# Side-chain substitutions in a minibinder against a HIT domain protein

## The binding site

This site on a HIT domain-containing protein from Candidatus Roizmanbacteria poses a mixed chemical problem. A binder must cover hydrophobic side chains while accommodating the charges, hydroxyls and backbone groups among them. The design is a 90-residue helical minibinder. Its structures and every effect described here come from computational prediction, with no laboratory measurement.

Target sequence: MGFFVMDIFCKAKQKLTESIIEETSNFLILHDGFPLLKSHLLVIPKKHYRCFFEIDSSLNNELKSIKQKIYKFYQRIYNLPTVIFEHGIVGQTVLHAHLHFLPTKISLYKYLIKDFLPVKKTKVPYIYYKENMKETFFSPLKKIEDGYLHKLYAKILTRPKEQSRTANFQKWCYEVKKEWIFFLKRYSH

Starting binder: MKVFKDFEKKIEKLLKNGASDKEIEKEVKKFAKKLEKLLDDDSVDLKELGKEFVKVIAKVEKLLDENGSDVDMFPGSERAPFFVLMNAAQ

In silico complex, binder last:
């Protein structure tokens, strides 16, 4: 039975063990396996939801706390702001909510407004993008390729270079786990 | 393992023949689907597959870079079997 019961994020505690930065009551914080930058993090709910717009409202305070922790972590450890993005159904190959966090000043906003309409009233499918204090939901005008936002950042931030993608995960994931532990010890008071 | 060697050979051939980035991306998608089927087999040694995956991907990344390709084989979590195998290699 190889149906949707078995998506990798439903099984992340078993299948993505080496990527786990922290587990909370209802979420996992993972280091991305093919990171755009060091400390490219994913936040995923342990229960299956299709996208973050559809998560149970009882999880909102826990999610807010996780976001604040990551904002502080990026600021304290890297002195960098936080970008957050999500493929809200459209552009996913794993239909399980996952929210991307990047420590970067580099903005996608000008590229997104060329292709998509900012909307005041959110509905699925959507693209979610937040930089600084400004969050925006976009209505996709057409279907997009899987991983659209990740691919766009990959072109802007870095080019494919030598064999560094696989080595970068191993090195960065190890370093980020240590930095996260240090951050918690120093700034959790 | 044959699936990894076949993928490497197909990418080499595409690059030698001047294939577009879109044609290369299509082959990467086919490879991901083959790995997805392989990972459905509970008898698979994930750690050994992960180690072989990392080796092949490093070779293919080098080939793509040497040929000036901008293909992003790894749109993050959107290629689930790659993420699983990257973890298994650790």
């Amino acid at each position: 039975m190889g149906f949707f019961v078995m998506d990798i994020f439903c099984k992340a505690k078993q299948k993505l063990t080496e990527s786990i930065i922290e587990e909370t009551s209802n979420f996992l914080i993972l280091h991305d396996g093919f990171p755009l930058l060091k400390s490219h993090l994913l936040v995923i709910p342990k229960k299956h939801y299709r996208c973050f717009f559809e998560i149970d409202s009882s999880l909102n305070n826990e999610l807010k706390s996780i976001k604040q922790k990551i904002y502080k972590f990026y600021q304290r450890i890297y002195n960098l702001p936080t970008v957050i993005f999500e493929h809200g159904i459209v552009g996913q190959t794993v239909l399980h909510a996952h929210l991307h966090f990047l420590p970067t000043k580099i903005s996608l906003y000008k590229y997104l407004i060329k292709d998509f309409l900012p909307v005041k009233k959110t509905k699925v499918p959507y693209i979610y993008y937040k930089e600084n204090m400004k969050e925006t939901f976009f209505s996709p005008l057409k279907k997009i390729e899987d991983g659209y936002l990740h691919k766009l950042y990959a072109k802007i931030l870095t080019r494919p270079k030598e064999q560094s993608r696989t080595a970068n995960f191993q090195k960065w994931c190890y370093e980020v786990k240590k930095e996260w532990i240090f951050f918690l010890k120093r700034y959790s008071h | 393992m044959k699936v990894f060697k076949d993928f490497e050979k197909k990418i080499e051939k595409l690059l030698k023949n001047g294939a577009s980035d879109k044609e290369i991306e299509k082959e990467v998608k086919k490879f991901a689907k083959k790995l997805e089927k392989l990972l459905d087999d509970d008898s698979v040694d994930l750690k050994e597959l992960g180690k072989e995956f990392v080796k092949v991907i490093a070779k293919v990344e080098k080939l793509l870079d040497e040929n000036g390709s901008d293909v992003d084989m790894f749109p993050g979590s959107e290629r689930a079997p790659f993420f699983v195998l990257m973890n298994a290699a650790q």

Binder helix 4 lies across target I8, F9, L16 and F34, while helix 3 runs past target R165 and T166. Each mutant is built on and compared with the reference, the best design up to that point. Residues belong to the binder unless marked as the target's.

## Helix 3 and the approach to helix 4

The first mutant is F53->L + F74->A + E78->A. F53 has no persistent target contact, F74 rests against target F34 and R165, and E78 hydrogen bonds to target T93 and H98. Predicted binding is reduced, and the model finds no reliable placement. Removing an aromatic ring and a polar partner together could account for this.

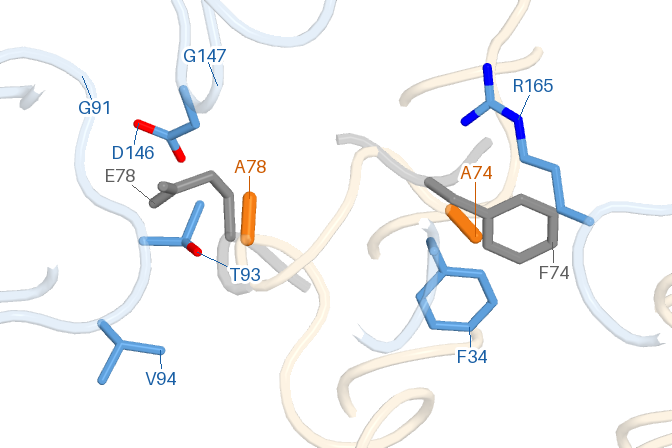
E78->A and F74->A near target F34, T93 and R165, with old side chains gray, new ones orange and target residues blue. These views use one predicted model apiece and draw its polar contacts as dashes; only those that persist from model to model count as bonds in the text.

In F4->P + A58->I, F4 lies away from the interface and A58 grazes target T166. Predicted binding is essentially unchanged, so neither substitution is kept. I58 reaches target T166 and A167, but Q90 loses target F169, perhaps offsetting the gain.

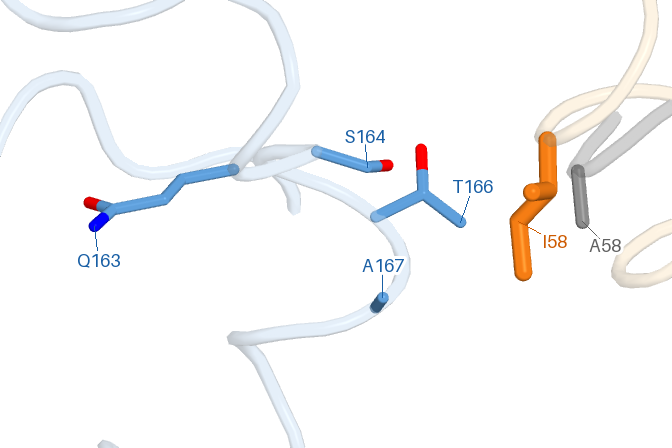
A58->I beside target S164, T166 and A167.

A58->K + S77->E places charges at the same alanine and at a serine lying against target F9. The modelled interaction gets weaker, with no dependable pose. Burying a carboxylate against a phenyl ring is a plausible cost, although the lysine may contribute.

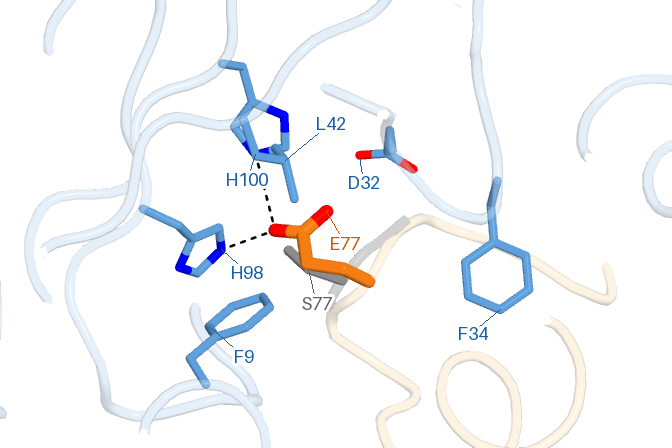
S77->E near target F9, D32 and F34.

## The polar edge around target R165

E61->K + S69->R reverses the charge of a residue touching target R165 and alters a loop serine with no steady contact. The pair is predicted to diminish binding, and the binder's position becomes uncertain. Added positive charge near the arginine may be repulsive.

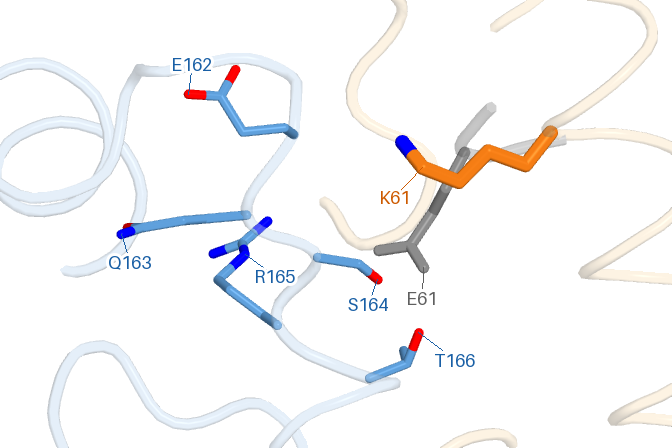
E61->K alongside target S164, R165 and T166.

E25->K + F53->N + D72->E changes a glutamate close to the like-charged target E145, the non-contacting F53, and an aspartate that touches target K151 and forms a salt bridge with target R165. Predicted affinity is lower, and no clear pose emerges. Any relief of repulsion may be outweighed by altered salt-bridge geometry or poorer packing within the binder.

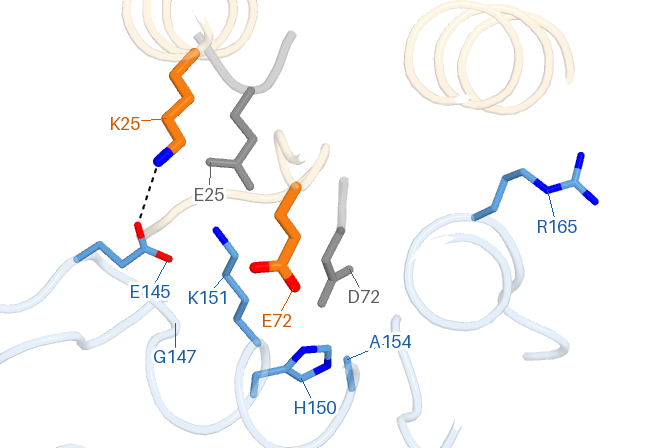
D72->E and E25->K near target E145, K151 and R165.

E61->D + E78->Y + F83->L involves the glutamates at target R165 and T93, plus a phenylalanine seated among target F9, L16, S19, D32 and G33. This mutant is predicted to destabilize the complex and cannot be placed reliably. Leucine may underfill the pocket, but the other substitutions disturb polar contacts as well.

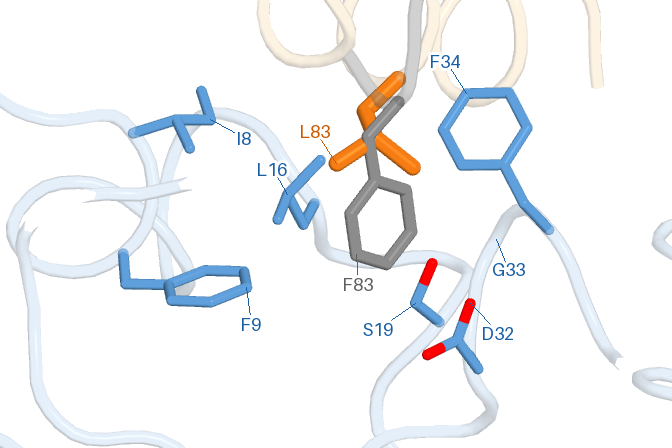
F83->L among target F9, L16, S19 and G33.

## Helix 4 and its neighbours

In A80->L + Q90->E, the alanine sits against target I8 and the terminal glutamine against target E18, F169 and Q170. Predicted affinity is much lower, without a credible pose. Leucine may crowd target I8, and glutamate could repel target E18.

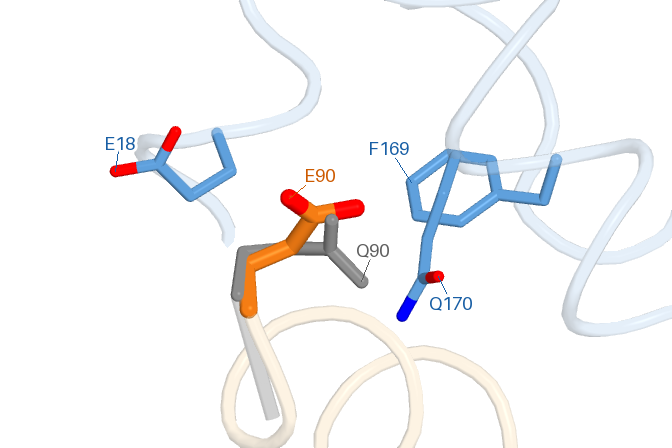
Q90->E next to target E18, F169 and Q170.

P75->S + F83->W + V84->I alters a proline touching target K151, the pocket phenylalanine, and a valine on target I8 and K15. Predicted binding is improved, and this mutant becomes the reference. W83 retains the phenylalanine's contacts, adds target L30, F34 and L42, and hydrogen bonds to target S19. I84 extends to target F4, while S75 only brushes target K151. The indole's size and NH donor offer an attractive explanation, though its contribution is not isolated.

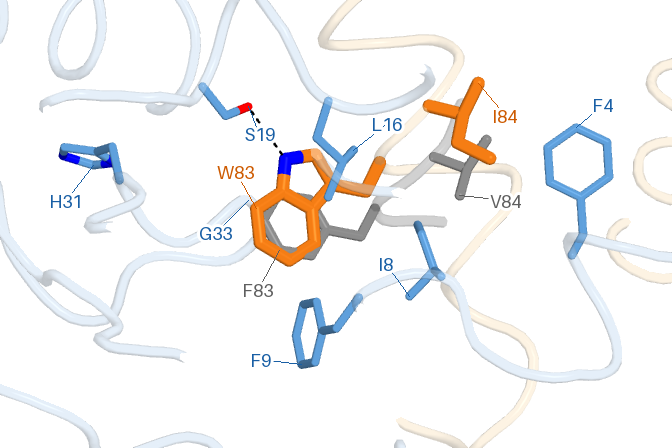
F83->W and V84->I with target F4, I8, F9, L16 and S19.

F53->V + V54->A + A89->I comes next. In the new reference, V54 lies against target T166, F53 skims that residue, and A89 skims target Q170. The modelled interaction gets far weaker. I89 does meet target Q170, but positions 53 and 54 both lose target T166, and M86 loses target F34. Smaller side chains probably leave helix 3 less well supported.

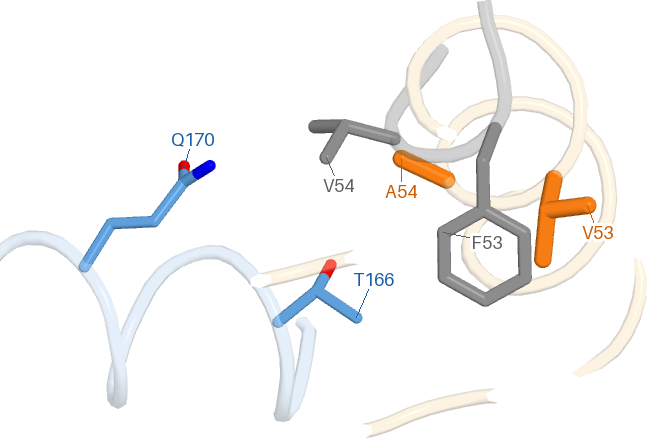
V54->A and F53->V near target T166 and Q170.

## Helix 2 and the flanks

L39->I + D40->A changes a leucine with no lasting contact and an aspartate that brushes target M1, G2 and F3. Predicted affinity stays about level, and the reference is retained. I39 makes marginal contact with target K15 and A40 makes none, suggesting that the aspartate's contacts matter little.

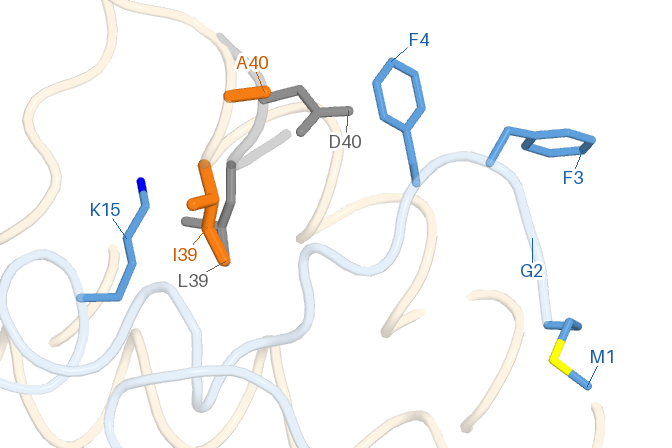
D40->A and L39->I near target M1 to F4 and K15.

In A58->N + I84->L + Q90->L, A58 lightly touches target S164, I84 covers target F4, I8 and K15, and Q90 meets target E18, Q170 and C173. Predicted binding is sharply reduced, with no trustworthy pose. Leucine's branching may fit poorly at 84 or 90, but the cause cannot be assigned.

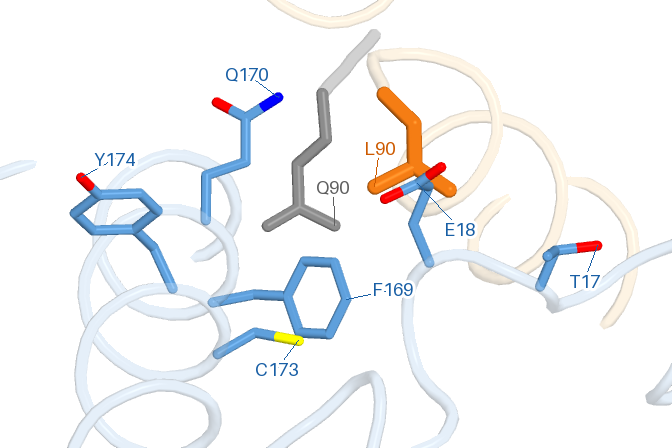
Q90->L, overlaid on the reference pose, near target E18, F169, Q170 and C173.

E36->Q + D40->Q + E61->N neutralizes three acids. E36 lies on target F4, D40 is by the target's N terminus, and E61 contacts target S164 and R165, hydrogen bonding to the latter's backbone. The combination is predicted to diminish binding. N61 keeps that bond but loses target S164, neither glutamine holds a contact, and I57 and F74 leave target T166. Glutamate's reach and charge may both help at 61.

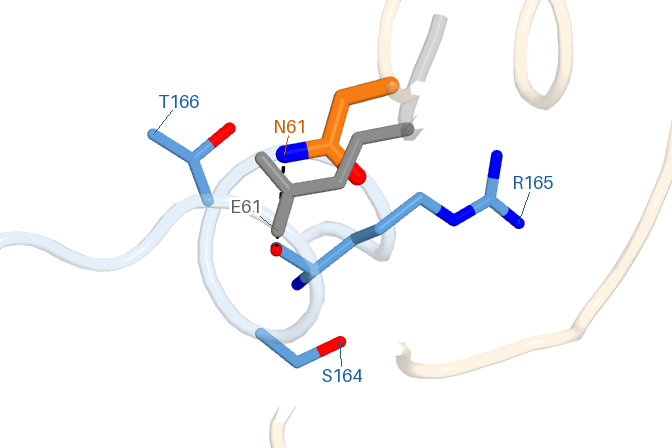
E61->N beside target S164, R165 and T166.

## Around target F34

R79->E + W83->F replaces an arginine lying on target F34 and returns the pocket residue to phenylalanine. Predicted affinity is lower, and the binder shifts. F83 lacks the contacts with target L30 and F34 and the hydrogen bond to target S19, while E79 merely grazes target T93. This fits a preference for tryptophan, although the charge reversal could also be responsible.

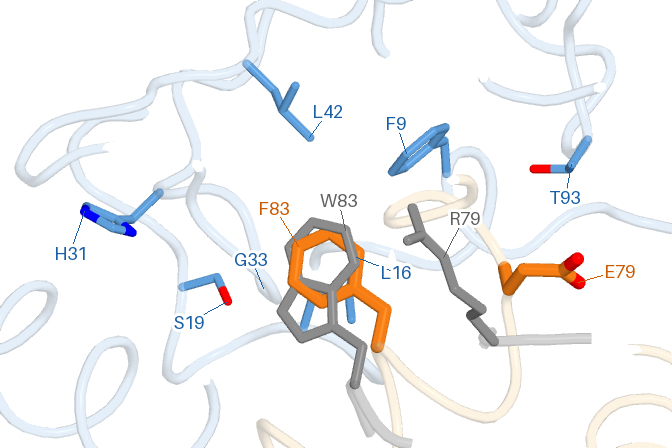
W83->F and R79->E with target F9, L16, S19, L42 and T93.

D40->V + R79->I puts branched hydrophobes in place of the peripheral aspartate and the arginine on target F34. It is predicted to destabilize the complex greatly, leaving no well-defined pose. Since alanine is tolerated at 40, suspicion falls on the loss of arginine, whose long chain and cationic tip suit an aromatic neighbour.

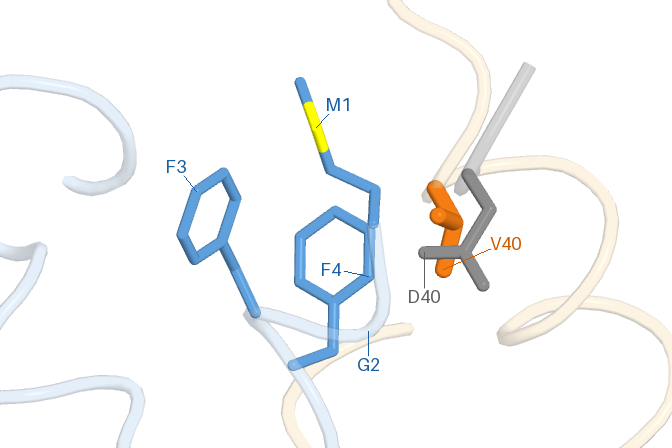
D40->V, overlaid on the reference pose, near target M1, G2, F3 and F4.

## The C-terminal end and helix 3

A58->I + Q90->M revisits the alanine near target S164 and the glutamine on target E18, Q170 and C173. The pair is predicted to boost binding and becomes the reference. M90 adds target F169, whereas I58 only skims target S164, and a few contacts with target R165 and T166 lapse. A flexible, nonpolar methionine against the ring is the likelier source of the gain, given that the earlier mutant containing I58 is neutral.

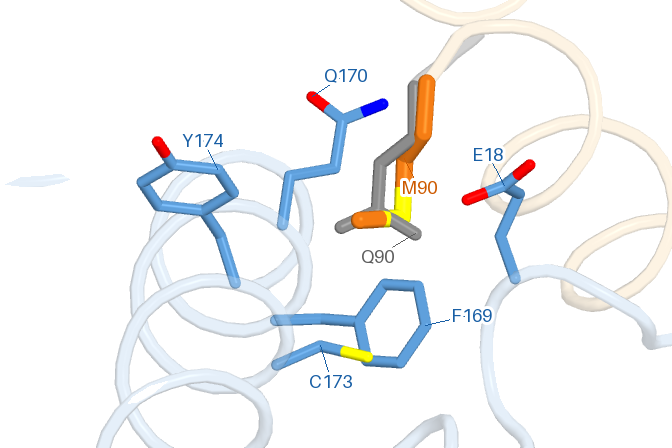
Q90->M among target E18, F169, Q170, C173 and Y174.

In I57->M + P81->V + N87->S, I57 just reaches target T166 and P81 has no steady contact. N87 touches target L16 and hydrogen bonds to the backbone of target K15, E18 and S19 and to the S19 side chain. The modelled interaction gets stronger, and the reference takes on all three substitutions. S87 keeps the bonds to target E18 and S19, and M57 settles on target T166. V54, I58 and E61 also gain contacts, so closer seating of helix 3 may be the reason. V81 touches nothing on the target, but could favor a more regular helix.

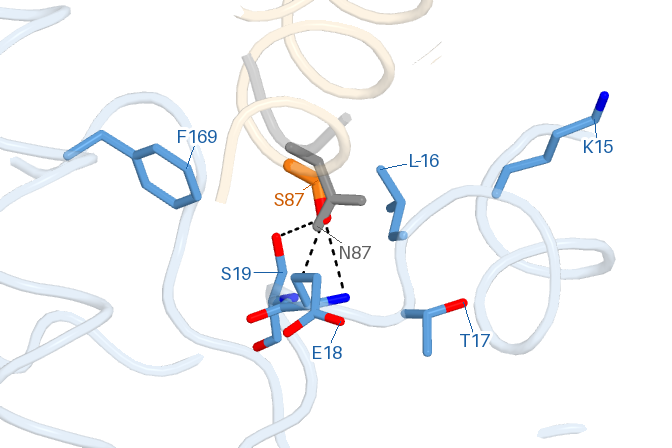
N87->S beside target K15, L16, E18 and S19.

E61->L + F74->S + M90->F changes a glutamate now hydrogen bonded to target S164 and T166, the ring on target F34 and R165, and the methionine on target E18, F169, C173 and Y174. Predicted affinity falls steeply and the pose moves. L61 slides to target E162 and Q163, and S74 hydrogen bonds to target E162 but loses target R165. F90 touches only target F169 and Q170, while V54 and M57 leave target T166. Losing the polar anchor probably helps unseat helix 3, though all three substitutions may contribute.

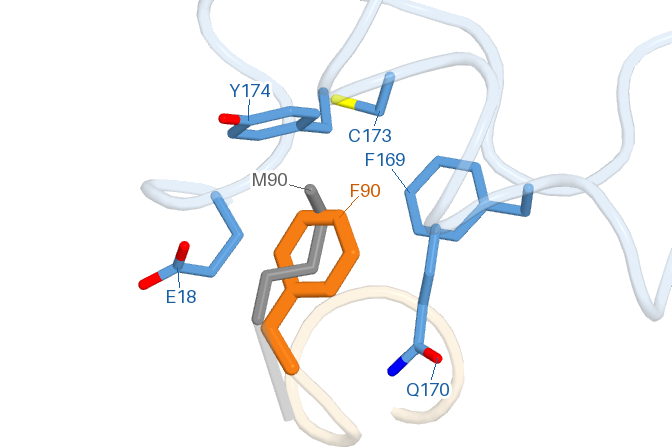
M90->F near target E18, F169, Q170, C173 and Y174.

## What the target wants from a binder

The best design carries I57->M + A58->I + P75->S + P81->V + F83->W + V84->I + N87->S + Q90->M. Its interface is confidently modelled, and its predicted affinity is far higher than that of the starting binder.

Final binder: MKVFKDFEKKIEKLLKNGASDKEIEKEVKKFAKKLEKLLDDDSVDLKELGKEFVKVMIKVEKLLDENGSDVDMFSGSERAVFWILMSAAM

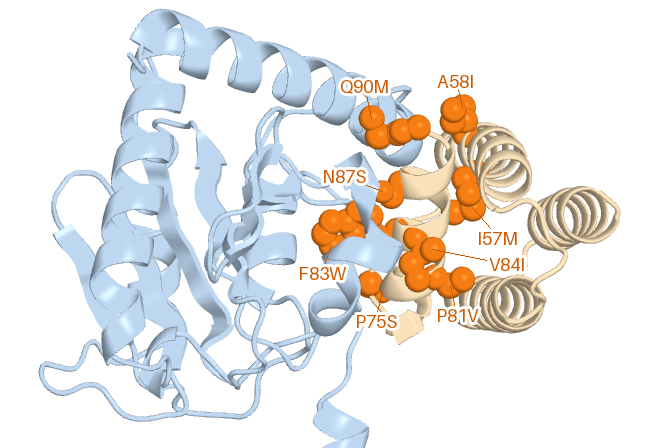
The final complex, with the target pale blue, the binder pale orange and side chains that differ from the start as orange spheres.

Because substitutions come in groups, preferences at single positions are inferences. On helix 4, the predictions favor a large aromatic with a hydrogen-bond donor at 83, filling the pocket lined by target F9, L16, S19, L30 and L42. Around it they favor alanine at 80 and isoleucine at 84 against target I8, and a small polar residue at 87 for target E18 and S19. Target F34 is covered by F74, R79 and M86, and flexible methionine at 90 suits target F169, C173 and Y174.

On helix 3, the favored arrangement is nonpolar packing from 54, 57 and 58 around target T166, with glutamate at 61 bonding to target S164 and T166. Nearby, D72 pairs with target R165.

The predictions argue against shrinking 53, 54, 74 or 83, replacing E61 or R79, adding bulk at 80, and placing acids beside target F9 or E18. Extra hydrophobicity appears useful only where its shape fits and the polar anchors are preserved.